# Antibody variants against phosphocarrier protein HPr

Target, HPr from Eubacteriales: MKEYQYVVEDPMGLHARPASMIFIEAGKYMCSIEAYWNLQKADCKSLLAIMGLGAKKGDEVIFRFEGEDEDAAYYAIRSVLDKK

Starting Fv (chains H: and L:, each numbered sequentially; target residues take no prefix): VH: QVQLVESGGGVVRPGRSLRLSCAASGFTFSDYDMNWVRQAPGKGLEWVAYIDDKGTMKYYRDSVKGRFTISRDDSKNTLYLQMNSLRTEDTAVYYCARLIEVPIIPGLYLTVIAVWGLGTTVTVSS VL: DIVMTQSPLSLSVTPGEPASISCRSSQSVQSVFGFNFLDWYLQKPGHSPQLLIYLASKRASGVPDRFSGSGSGTEYTLKISRVEAEDVGVYYCMQSFQEPTTFGQGTKLEIK

All structures and mutation effects here come from computational prediction, not measurement.

## Variant 1

Q: Briefly, what does H:L108→W/L:F33→I do to binding?

A: It is predicted to impair it. In CDR-H3, tryptophan reaches Q40 and L53 but gives up leucine's contact with A42. In CDR-L1, isoleucine loses phenylalanine's packing against the helical M51 and G52. Either mutation could be responsible, and the starting design remains the current lead.

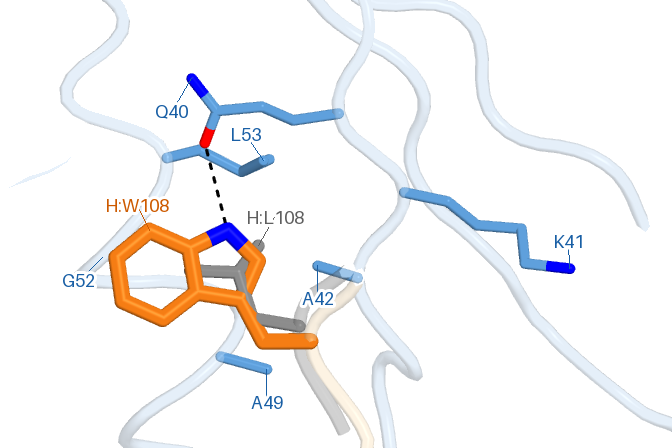
H:L108→W near Q40, A42, A49 and L53, with the old side chain gray, the new one orange and target residues blue. Throughout, dashed lines are the polar contacts of just the one model drawn; the text follows the consensus of the predictions, so the two can differ.

## Variant 2

Q: What effect does H:T111→N/L:S96→N have on affinity?

A: None discernible in the prediction, so neither is kept. H:N111 retains the backbone-to-backbone hydrogen bond with L39 but loses threonine's second bond and packing. In CDR-L3, L:N96 loses a backbone bond to N38, and elsewhere the H:D33 salt bridge to K41 disappears. These contacts appear dispensable here.

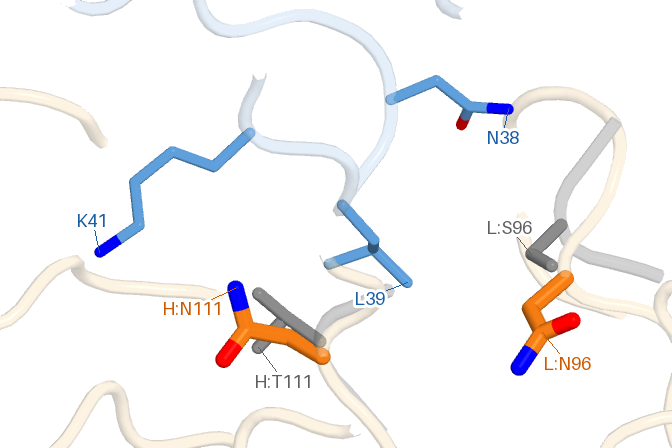
H:T111→N/L:S96→N beside N38, L39 and K41.

## Variant 3

Q: Does H:M57→I give better affinity than the current lead has?

A: Yes, better predicted affinity. Methionine at this CDR-H2 position rests against Y36 alone, whereas isoleucine also meets I62 and R64. A branched, less flexible side chain probably fits this strand surface more snugly. The mutation is carried forward.

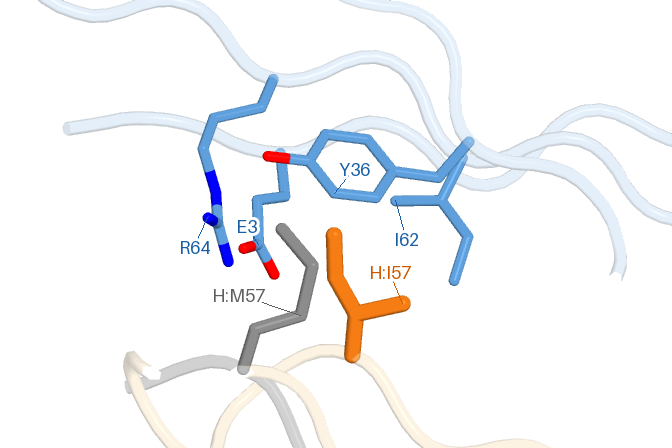
H:M57→I against Y36, I62 and R64.

## Variant 4

Q: How is binding affected by H:I105→F/H:L110→F?

A: Negatively, as modelled, and both are dropped. H:F105 keeps L48 and adds A49, while H:F110 lies against L39 just as leucine does. The contacts do not explain the decline, though one or both rings may be too bulky for these CDR-H3 sites.

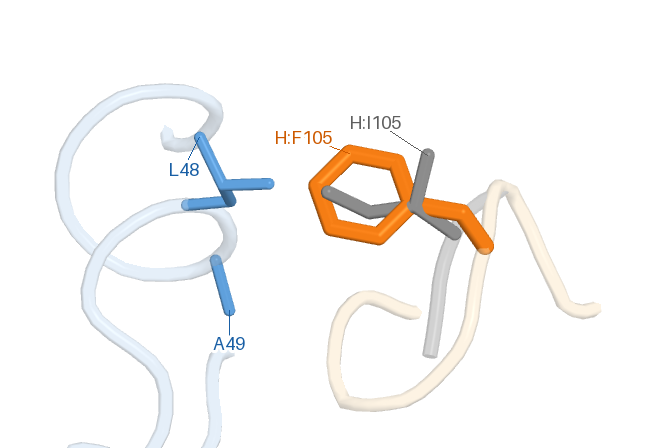
H:I105→F next to L48 and A49.

## Variant 5

Q: What happens to the thermodynamic favourability of binding with H:T111→I?

A: It is computed to go down, so threonine stays. Isoleucine preserves the backbone pairing with L39 and packs there instead of against K41, but has no hydroxyl for the second hydrogen bond. The H:D33 salt bridge also goes. Variant 2 tolerates losing both bonds, so the larger hydrophobic branch seems the likelier problem.

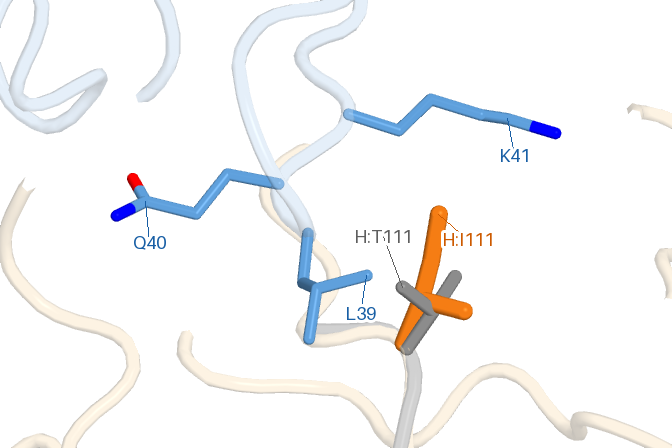
H:T111→I alongside L39, Q40 and K41.

## Variant 6

Q: Is binding stronger or weaker with L:E99→Y?

A: Neither; it is predicted to be about equal. Glutamate in CDR-L3 sits near the similarly charged D59. Tyrosine removes that pairing and leans on W37 and N38, yet relieving the repulsion is apparently not enough with this replacement. The current lead stands.

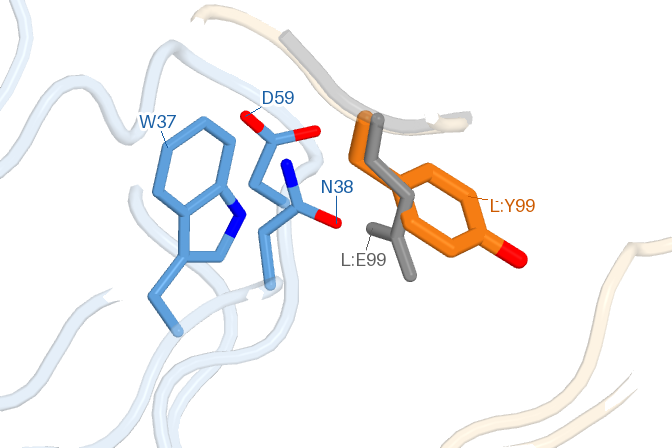
L:E99→Y near W37, N38 and D59.

## Variant 7

Q: In short, what does H:I57→F do to binding?

A: It greatly impairs predicted binding, and isoleucine is retained. Phenylalanine touches the same Y36, I62 and R64, but neighbouring H:T56 loses its hydrogen bond to R64. The ring may be too large to sit here without disturbing the loop.

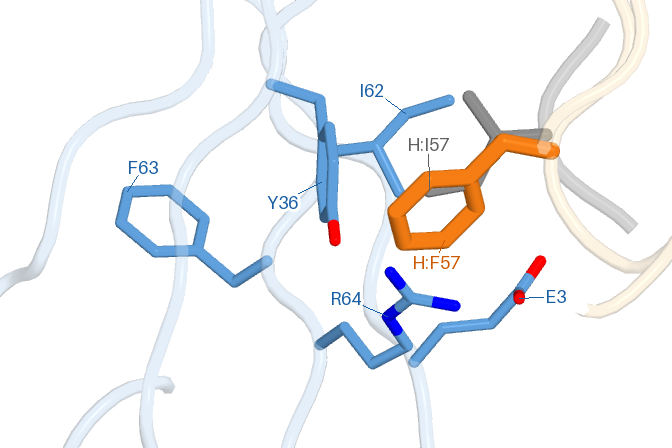
H:I57→F among E3, Y36, I62 and R64.

## Variant 8

Q: How does affinity respond to H:G107→I/L:S96→Y?

A: Predicted affinity decreases sharply, and the pair is discarded. In the current lead, H:G107 pairs its backbone with that of D43, and L:S96 makes a backbone hydrogen bond to N38. The variant cannot be placed reliably on the target, so its contacts are unknown. Crowding at either formerly small residue is plausible.

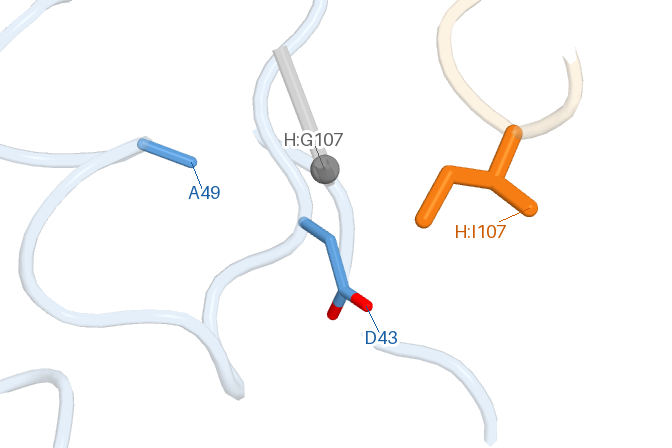
H:G107→I near D43 and A49, with the variant laid onto the earlier design's pose.

## Variant 9

Q: Does H:I57→V/L:S96→T improve on the current lead's affinity?

A: No, computed affinity is poorer, so neither is kept. Valine still reaches Y36, I62 and R64, while L:T96 keeps the N38 bond and adds packing with L39. However, R64 loses its contacts with H:K54 and H:T56. The shorter valine may support this patch less well, though its effect cannot be separated from threonine's.

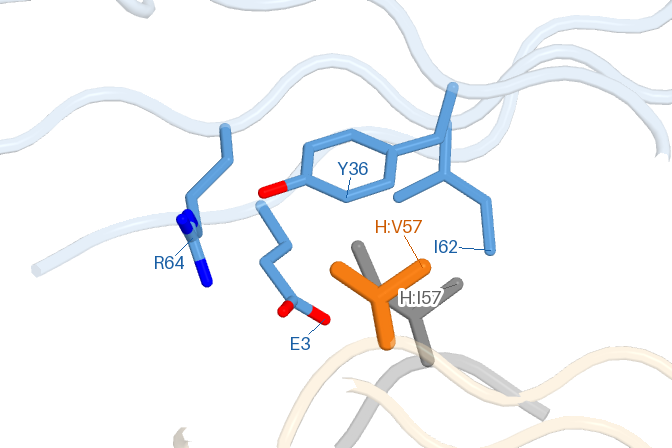
H:I57→V facing Y36, I62 and R64.

## Variant 10

Q: How does L:F97→S/L:E99→H affect binding?

A: Positively, by prediction, and both mutations enter the current lead. L:F97 only grazes the target, as does the serine replacing it. L:H99 removes the negative charge near D59, packs against W37 and N38, and hydrogen-bonds to N38. Elsewhere, H:Y50 gains contact with L39. The benefit could come from histidine's bonding, from shedding an underused ring, or from both.

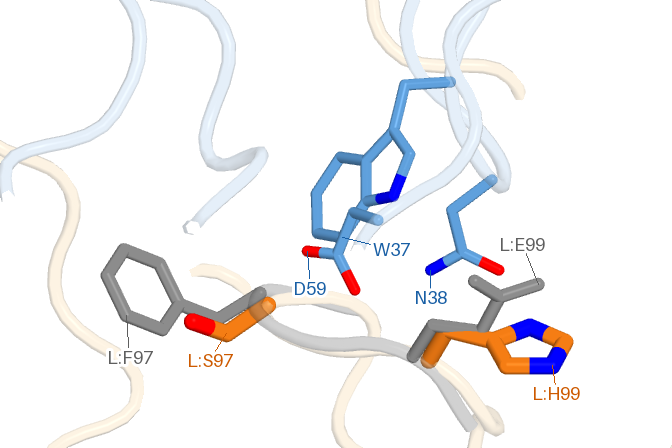
L:F97→S/L:E99→H beside W37, N38 and D59.

## Variant 11

Q: How does the thermodynamic favourability of binding change with H:T111→G/L:F33→L?

A: It is essentially unaffected in the model, and the current lead stays. Glycine maintains the backbone pairing with L39 despite losing threonine's side-chain contacts. L:L33 keeps G52 but lets go of L48. As in variant 2, the main chain seems to do the essential work at H:111.

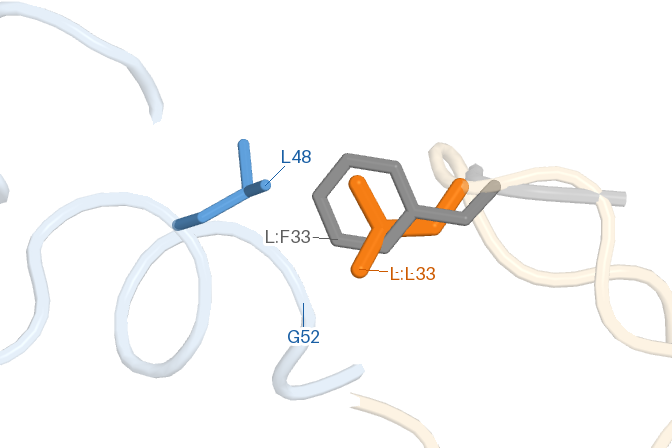
L:F33→L near L48 and G52.

## Variant 12

Q: Which word fits binding with H:D33→P/L:H99→I, stronger or weaker?

A: Stronger, as predicted, and both are carried forward. Proline in CDR-H1 gives up the salt bridge to K41 and makes no lasting target contact. L:I99 trades histidine's W37 contact for L39, still packs against N38, and bonds to it through the backbone. H:D53 also gains a salt bridge to R64. These gains may outweigh the loss, especially as H:E101 still pairs with K41, but neither mutation is tested alone.

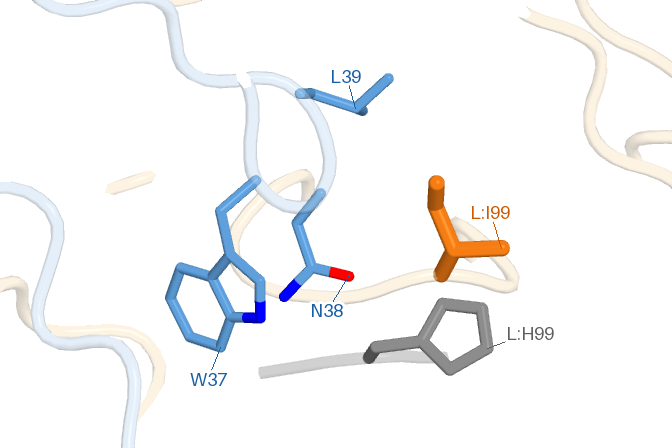
L:H99→I against W37, N38 and L39.

## Variant 13

Q: Briefly, what does L:Q98→N mean for binding?

A: No real effect is predicted, and glutamine stays. Both amides merely brush N38, so shortening this CDR-L3 side chain probably changes little that the target encounters.

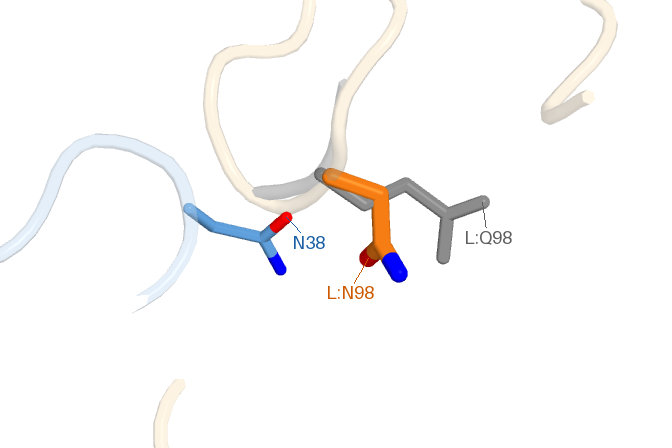
L:Q98→N beside N38.

## Variant 14

Q: What is the effect of H:Y59→R/H:I104→Q on affinity?

A: Modelled affinity shows no discernible change, so neither is adopted. In CDR-H2, arginine stays at the fringe near I62, much like tyrosine. In CDR-H3, glutamine turns a glancing contact with Q40 into a hydrogen bond. Packing lost elsewhere, at L39, M51 and L53, may offset that gain.

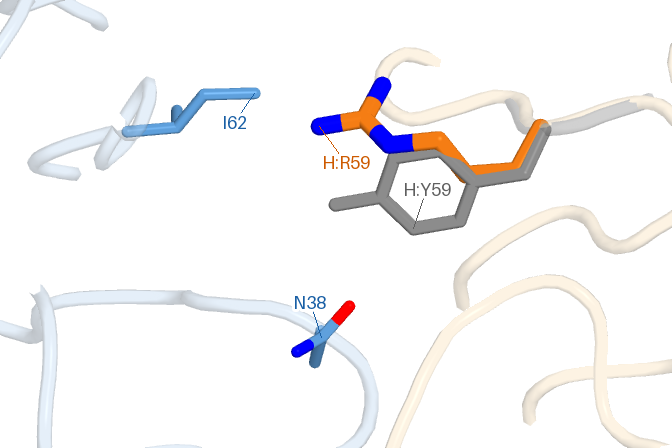
H:Y59→R near N38 and I62.

## Variant 15

Q: Does H:T56→Q/H:Y109→W give better affinity than the current lead has?

A: No, predicted affinity is about equal, and the current lead holds. Glutamine replaces threonine's hydrogen bonds to E3 and R64 with packing against E3. Tryptophan preserves the backbone pairing with K41 and adds packing there. A loss and a gain may cancel, or both may be minor.

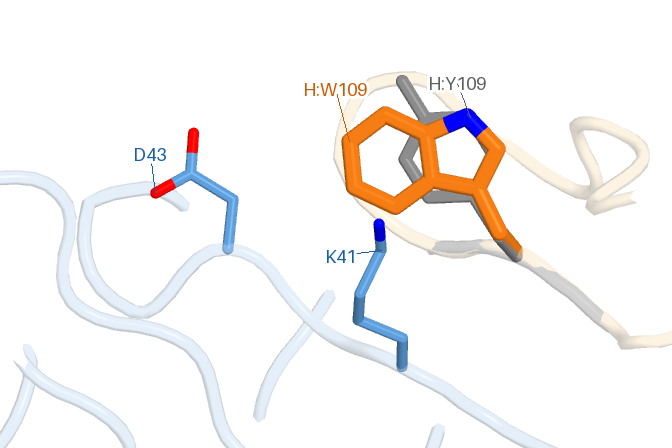
H:Y109→W next to K41 and D43.

## The overall best design

Variant 12 is the best, with predicted binding far better than the start's. Relative to the start, it carries H:D33→P/H:M57→I/L:F97→S/L:E99→I.

Final sequence: VH: QVQLVESGGGVVRPGRSLRLSCAASGFTFSDYPMNWVRQAPGKGLEWVAYIDDKGTIKYYRDSVKGRFTISRDDSKNTLYLQMNSLRTEDTAVYYCARLIEVPIIPGLYLTVIAVWGLGTTVTVSS VL: DIVMTQSPLSLSVTPGEPASISCRSSQSVQSVFGFNFLDWYLQKPGHSPQLLIYLASKRASGVPDRFSGSGSGTEYTLKISRVEAEDVGVYYCMQSSQIPTTFGQGTKLEIK

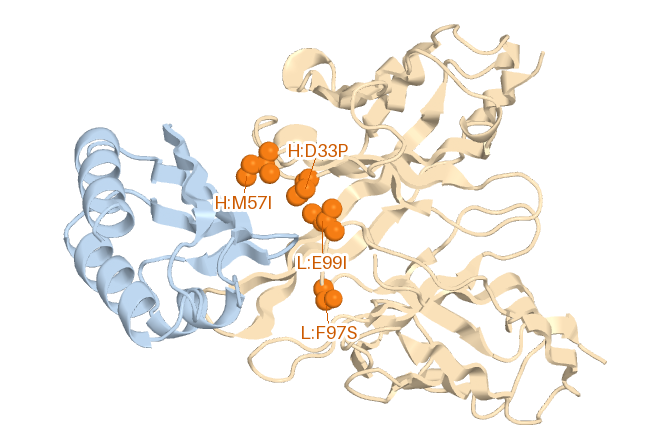
The final complex, with the target pale blue, the binder pale orange and side chains that differ from the start as orange spheres.

## What HPr wants from a binder

The predictions favour a CDR-H3 that pairs its backbone with the target's, joining H:G107 to D43, H:Y109 to K41 and H:T111 to L39. Around these bonds, aliphatic H:I105 and H:L108 cover the helix alongside L:F33, H:L110 meets L39, and acidic H:E101 pairs with K41.

The clearest single preference is for isoleucine at H:57, against Y36 and I62, where methionine fares worse and phenylalanine far worse. Nearby, the best design matches charges, with H:D52 and H:D53 facing R64 and H:K54 facing E66. At the N38–L39 loop, the predictions favour small L:S97 and hydrophobic L:I99, accompanied by H:P33, although each arrives in a paired change.

They disfavour isoleucine at H:111 and, less certainly because the mutations come in pairs, added bulk at H:105, H:107, H:108, H:110 and L:96. An extra contact alone is no assurance of better predicted binding; side-chain size and shape appear to matter more.